User: A tyrosine on one helix of Cas2, a CRISPR-associated protein from Pasteurellaceae, lies amid the surface my nanobody is meant to bind.

The target is MANLIVTYDLRNQRDYKTLIDAIKSCGTYAKLFESVWYIRSRTHTAEQCRDYLLQFIDNDDRLGVFDCSNNDFATTRALNKISGLWSN

The starting nanobody is QVQLVESGGGLVQAGGSLRLSCAASGFDFSKYSMGWYRQAPGKQRELVAAISSVGLTYYADFVEGRFTISRGNAKNTVYLQMNSLSVEDTAVYYCATKLVEEDGSLYTYWGQGTQVTVSS

The two are predicted to dock like this:
């Protein structure tokens, strides 16, 4: 089980539906901020998730996936609470 | 060097099926995601399906449950089973992978494409 943080910086104004759908498919998900998602993954490492998500961005977009499983987290004004998922 | 070779295209009647294959070489296939794209004349190339290295799959909305992507890591091959084909599926189909190069840049490797033509 991994606690993944996915963040992106998309360079063009367009509909990002396919990227967001792909992020949601990587595990149990929650949106934290406008371009930041939490994923609780049973199957993907950060590298595997990043590599998969590359299929859904353009070559000038930026994407990062961070594995925070052996660490703590803290948020303020996040769109969703994740403490229940993080600790499972 | 990275090479992707598609096969399995052809002419098929509406409602029919085709199975596309893409043989991959020049990289550690089992570690990377693969995608199928298509391009109809006068249209932009669009993602059809993708599969992660651990078998997670994605399908574009227009697939509507008709296609199945799969991979055989022992054969370095990705597949697209296409059922219930319609004229709107007529296109050149490409397999692809996106890799991060040593300099950090993102690069897409494409196959040559295989033509799928669906007659009414």
């Amino acid at each position: 089980m991994a606690n993944l943080i996915v963040t992106y910086d998309l360079r063009n104004q367009r509909d990002y539906k396919t990227l967001i759908d792909a992020i949601k498919s990587c595990g149990t998900y929650a949106k934290l901020f406008e371009s930041v998602w939490y994923i609780r993954s049973r199957t993907h490492t950060a590298e595997q998730c990043r590599d998969y998500l590359l299929q859904f961005i353009d070559n000038d977009d930026r994407l990062g996936v961070f594995d925070c499983s052996n660490n703590d987290f803290a948020t303020t004004r996040a769109l969703n609470k994740i403490s229940g998922l993080w600790s499972n | 060097q990275v090479q992707l070779v598609e096969s399995g295209g052809g002419l098929v009647q509406a409602g029919g099926s085709l199975r596309l294959s893409c043989a991959a070489s020049g990289f550690d296939f089992s570690k990377y995601s693969m995608g199928w794209y298509r391009q109809a004349p006068g249209k932009q190339r669009e993602l059809v399906a993708a599969i992660s290295s651990v078998g997670l799959t994605y399908y574009a909305d227009f697939v509507e449950g008709r296609f199945t992507i799969s991979r055989g890591n022992a054969k370095n091959t990705v597949y697209l089973q296409m059922n219930s084909l319609s004229v709107e599926d007529t296109a050149v189909y490409y397999c692809a992978t996106k890799l991060v190069e040593e300099d950090g840049s993102l690069y897409t490797y494409w196959g040559q494409g295989t033509q799928v033509t669906v007659s009414s």

Model: That is the target's Tyr52, which meets the binder's CDR1 and CDR2 loops. Numbering runs sequentially along each chain, with no antibody scheme. All structures and binding changes here are computed predictions, not observations.

User: Binder Ser53 grazes target Gln48, and binder Leu56 rests against target Ser25, Cys26, His44 and Tyr52. Does Ser53Met with Leu56Ile impair binding?

Model: No, predicted binding is left intact, and the starting design stays. Met53 lies against Gln48, while Ile56 loses Cys26. A small gain may offset a small loss.

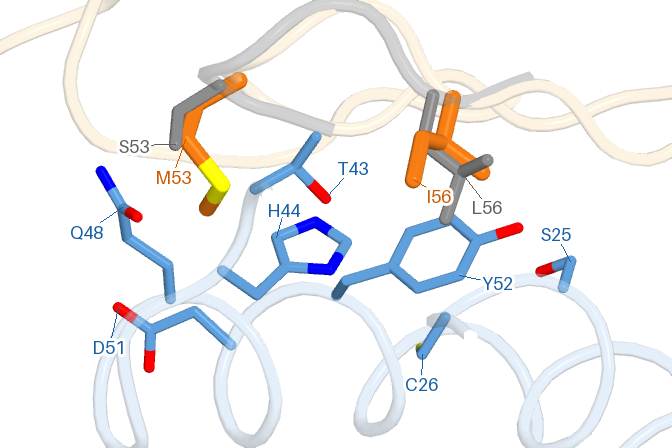
Ser53Met and Leu56Ile near target Ser25, Cys26, His44, Gln48 and Tyr52, with old side chains gray, new ones orange and target residues blue. Dashes in these pictures mark polar contacts in a single prediction; the text counts only contacts that most of the models share.

User: Binder Thr57 only brushes target Tyr52. Does Thr57Ala weaken or strengthen the association?

Model: It is predicted to do neither and is not adopted. Alanine is just as marginal to Tyr52, suggesting that this side chain contributes little.

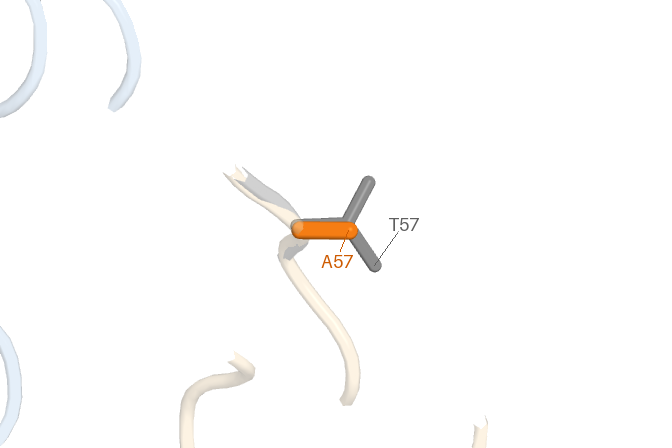
Thr57Ala, with no target residue close enough to draw.

User: Binder Tyr58 touches target Thr18 and Phe56. Would Tyr58Arg help or hurt alongside Leu56Gln, which replaces the leucine against target Tyr52?

Model: It would hurt, by the prediction. The mutant cannot be placed reliably, so its contacts are unknown. Both substitutions put more polar groups against aromatic target residues, which may cost hydrophobic packing.

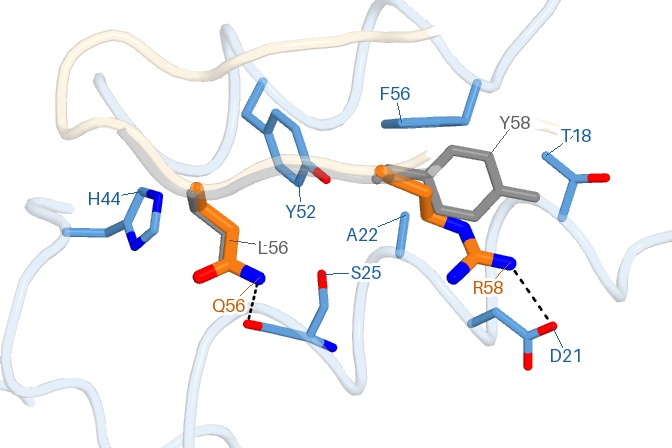
Leu56Gln and Tyr58Arg near target Thr18, His44, Tyr52 and Phe56.

User: Binder Ser52 hydrogen-bonds to target His44 and touches target Tyr52, while binder Val54 meets target Thr43 and His44. Is Ser52Trp with Val54His better, worse or a tie?

Model: Far worse in predicted binding, with no dependable pose. Tryptophan removes the serine hydroxyl and may be too bulky here, though the histidine could share the blame.

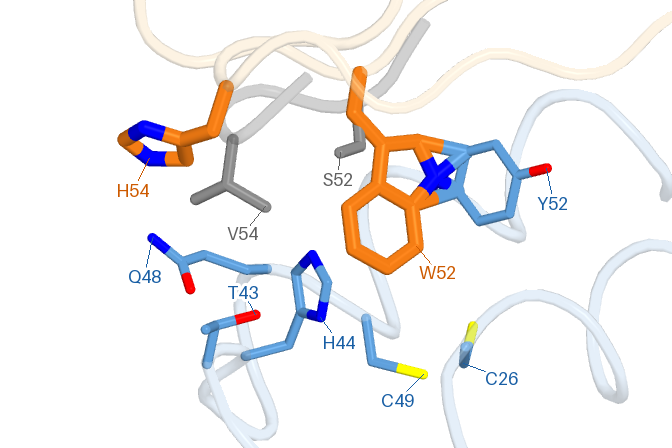
Ser52Trp and Val54His near target Thr43, His44 and Tyr52.

User: In CDR1, Ser33 sits against target Tyr52 and hydrogen-bonds to its backbone. Is binding enhanced by Ser33Ile together with Ser53Gly, beside target Gln48?

Model: No, it is predicted to be greatly diminished, and the complex is uncertain. Branched isoleucine may crowd the target helix, and glycine may loosen CDR2.

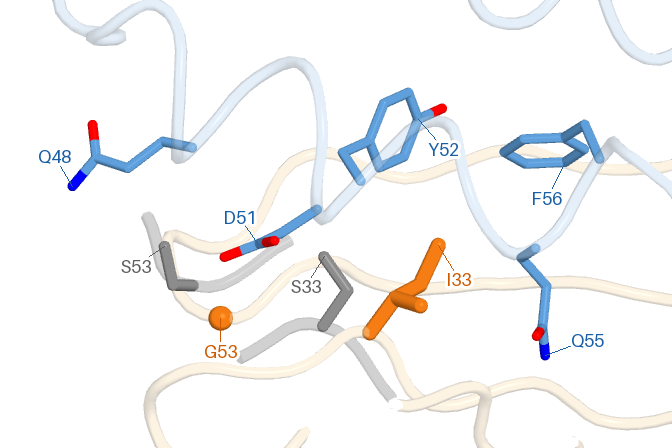
Ser33Ile and Ser53Gly near target Gln48, Asp51, Tyr52 and Gln55.

User: At those same serines, does Ser33Phe with Ser53Pro impair binding?

Model: Yes, modelled binding is severely impaired, and no trustworthy arrangement emerges. A phenyl ring may not fit where serine did, or proline may distort CDR2.

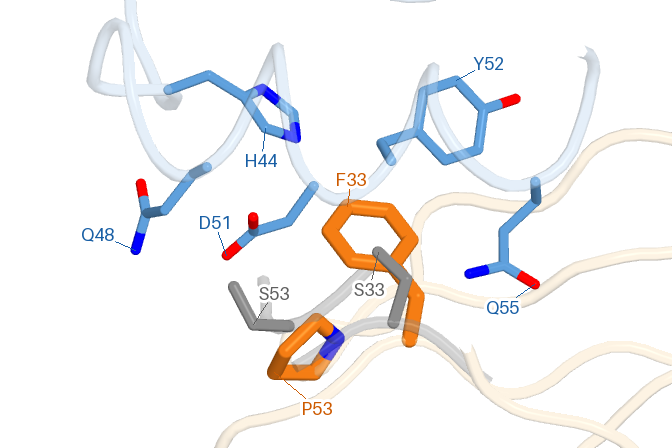
Ser33Phe and Ser53Pro near target Gln48, Tyr52 and Gln55.

User: Does Tyr58Arg alone, replacing the ring against target Thr18 and Phe56, weaken or strengthen the association?

Model: Neither, as computed, so tyrosine stays. On the target, arginine loses Thr18, keeps Phe56, reaches Ala22 and forms a salt bridge with Asp21, apparently an even trade. That points to Leu56Gln, alone or in combination, as the trouble in the earlier pair.

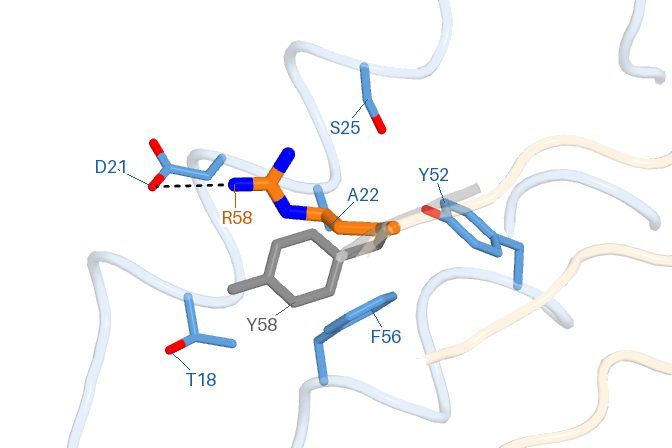
Tyr58Arg near target Thr18, Asp21, Ala22 and Phe56.

User: Would Ser33Asp, at the contact with target Tyr52, help or hurt together with Val54Ala, at target Thr43 and His44?

Model: It is expected to hurt badly. There is no reliable pose to explain why, but aspartate could be repelled by target Asp51, and alanine offers less packing surface than valine.

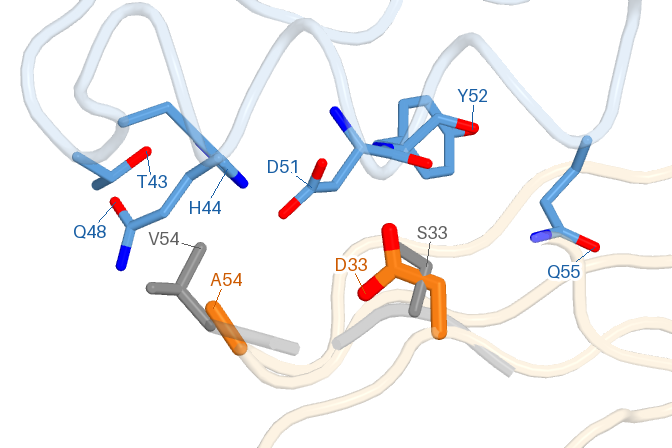
Ser33Asp and Val54Ala near target Thr43, His44, Asp51 and Tyr52.

User: In CDR2, Ala50 touches target Gln55. How would you tag Ala50Tyr combined with Val54Tyr, beside target His44: better, worse or tie?

Model: Worse, by a large predicted margin, with the contacts unresolved. Two large rings replace small side chains, and either might hold the binder away from the target.

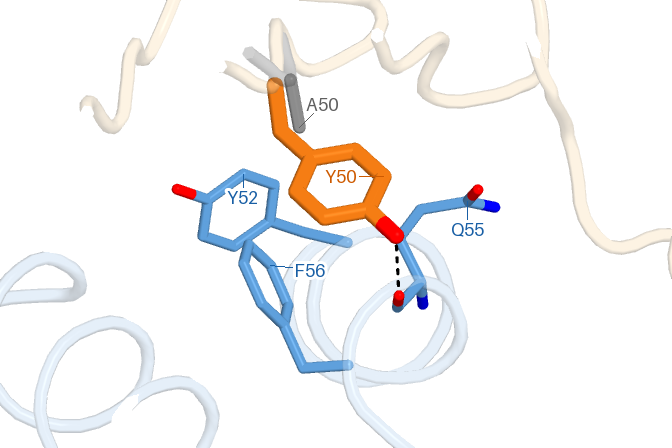
Ala50Tyr near target Tyr52, Gln55 and Phe56.

User: Is binding enhanced by Ser33Asn with Ala50Met, replacing the residues against target Tyr52 and Gln55?

Model: No, predicted binding is diminished, so the starting sequence remains the best design so far. This mutant has no clear placement either. Both side chains grow, and space along the helix may be limited.

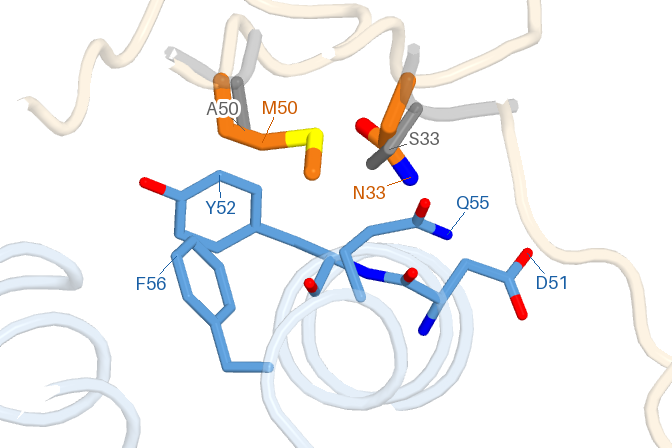
Ser33Asn and Ala50Met near target Asp51, Tyr52, Gln55 and Phe56.

User: Tyr32 in CDR1 leans on target Asp51. Does Tyr32Lys impair binding?

Model: No, it improves predicted binding and is carried forward. Lysine forms a salt bridge with Asp51, and its positive charge probably suits the carboxylate better than a ring does. Elsewhere, the backbone of binder Lys98 gains a hydrogen bond to target Gln55, and binder Ala50 shifts from target Gln55 to Phe56.

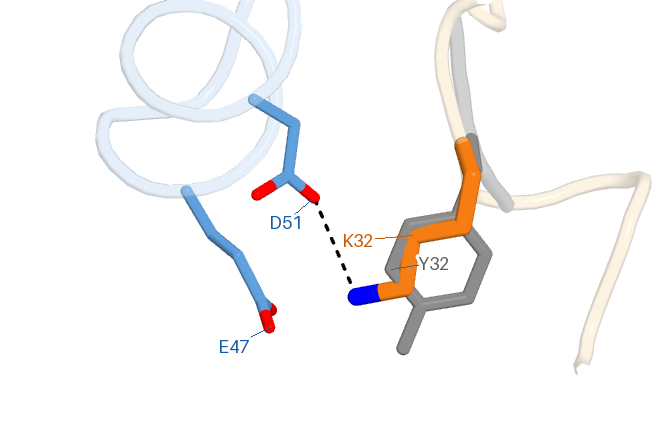
Tyr32Lys near target Glu47 and Asp51.

User: In that design, binder Ser33 bonds to target Tyr52's backbone and touches target Gln55, while Tyr107 in CDR3 skims target Asn59. Does Ser33Ala with Tyr107Arg weaken or strengthen the association?

Model: It strengthens the modelled association, and both substitutions are kept. Ala33 gives up the hydrogen bond but nestles against Tyr52 and Gln55, while Arg107 still hardly reaches Asn59. A tiny nonpolar side chain may fit the helix better, although the two effects cannot be separated.

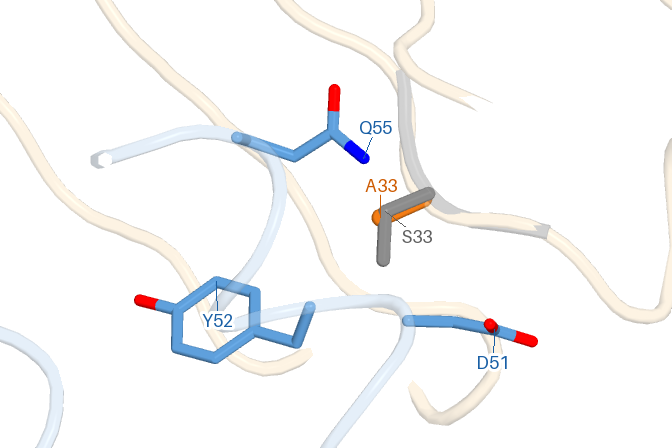
Ser33Ala near target Asp51, Tyr52 and Gln55.

User: Binder Ala33 now meets target Tyr52 and Gln55, and binder Val54 meets target His44. Would Ala33Thr with Val54Asn help or hurt?

Model: It would hurt predicted binding, so neither is kept. Thr33 hydrogen-bonds to target Asp51 and the Tyr52 backbone, and Asn54 to the backbone of target Thr43. However, binder Lys32 loses its salt bridge, and binder Ala50 loses target Phe56. The new bonds may not repay those losses and the cost of stripping water from polar groups.

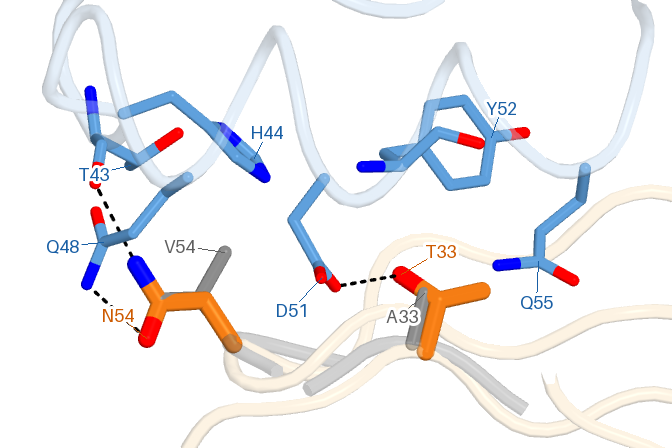
Ala33Thr and Val54Asn near target Thr43, His44, Asp51 and Tyr52.

User: Tyr58Phe takes the hydroxyl off the ring touching target Thr18 and Phe56. Better, worse or tie?

Model: A predicted tie, leaving the best design so far unchanged. Phenylalanine keeps both contacts and adds target Asp21 and Ala22, so the tyrosine hydroxyl seems dispensable.

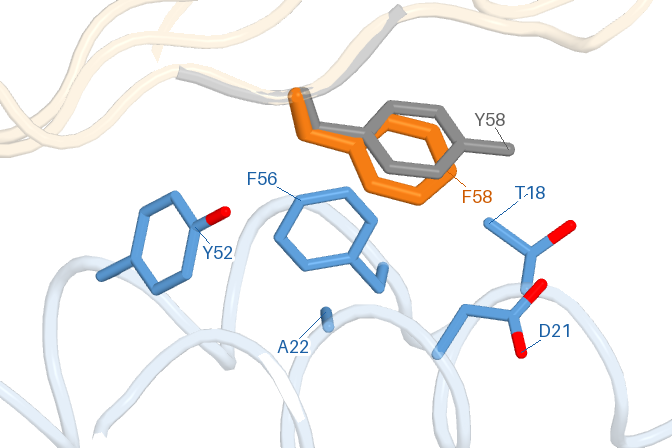
Tyr58Phe near target Thr18, Asp21, Ala22 and Phe56.

User: Binder Val54 rests on target His44, and binder Thr57 grazes target Tyr52. Is binding enhanced by Val54Leu with Thr57Ala?

Model: Yes, computed binding is enhanced, and both are carried forward. The longer leucine spans target Thr43, His44 and Gln48, while Ala57 remains peripheral. Since Thr57Ala alone made no clear difference in the starting design, leucine's broader packing is the likelier cause.

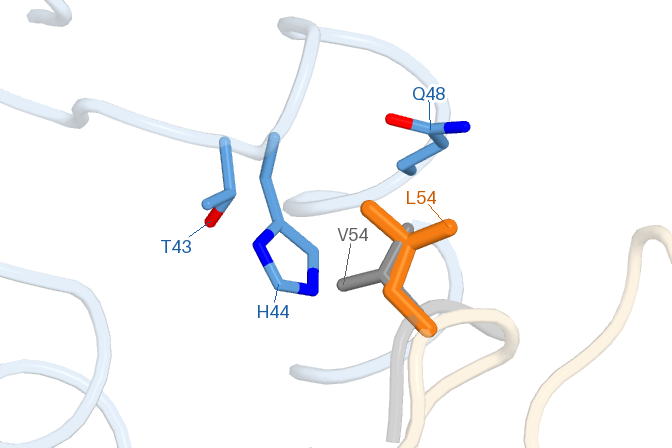
Val54Leu near target Thr43, His44 and Gln48.

User: In this design, binder Tyr58 lies against target Phe56. Does Tyr58Thr impair binding?

Model: No, it improves predicted binding and is kept. Threonine touches target Asp21, Ala22 and Phe56, and hydrogen-bonds to target Tyr52 through both backbone and side chain. Arginine and phenylalanine reached the same patch without benefit, so the bonds to Tyr52 plausibly make the difference. Binder Lys98 also gains a hydrogen bond to target Asn59.

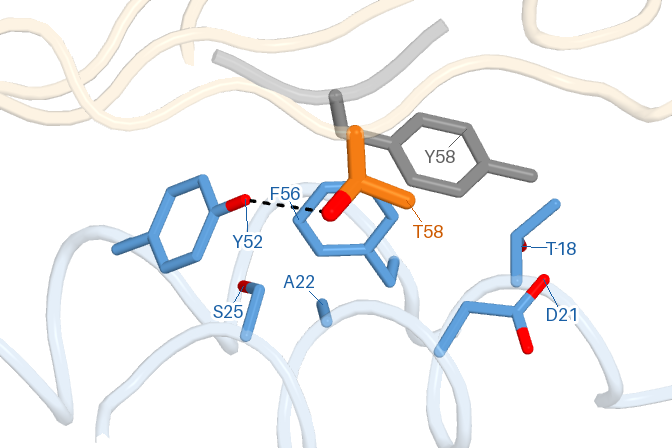
Tyr58Thr near target Asp21, Ala22, Tyr52 and Phe56.

User: Which design is best overall?

Model: The one carrying Tyr32Lys, Ser33Ala, Val54Leu, Thr57Ala, Tyr58Thr and Tyr107Arg. It is predicted to bind far better than the start, with a confidently modelled interface.

Its sequence is QVQLVESGGGLVQAGGSLRLSCAASGFDFSKKAMGWYRQAPGKQRELVAAISSLGLATYADFVEGRFTISRGNAKNTVYLQMNSLSVEDTAVYYCATKLVEEDGSLRTYWGQGTQVTVSS

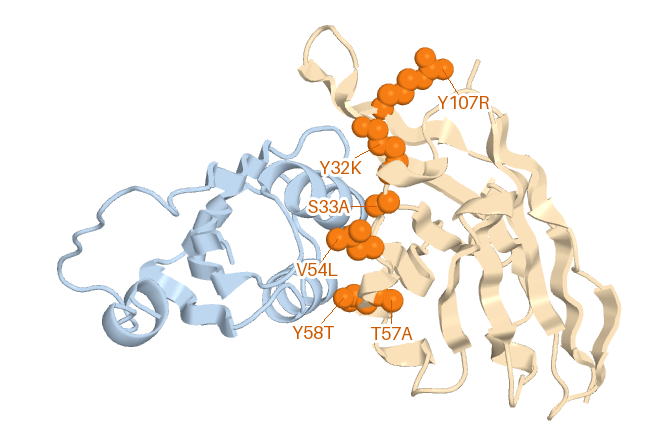
The whole final complex, with the target pale blue, the binder pale orange and side chains that differ from the start as orange spheres.

User: What does this target want from a binder?

Model: The predictions favor surrounding target Tyr52 with compact binder residues: alanine at 33, serine at 52 and a hydrogen-bonding threonine at 58. They also favor leucines at binder positions 54 and 56 around target His44, and a lysine at 32 facing target Asp51.

Other contacts persist but are untested by substitution. Framework Tyr37, Leu47 and Asp61 meet target Gln55, Phe56 and Lys17 respectively, while CDR3 Lys98, Val100, Leu106 and Thr108 cover the target between Arg50 and Asn59.

The predictions argue against larger side chains at binder positions 33, 50 and 52, and polar replacements at 54 and 56, though that evidence comes from paired substitutions. They also disfavor extra hydrogen bonds that come at the expense of the salt bridge to target Asp51.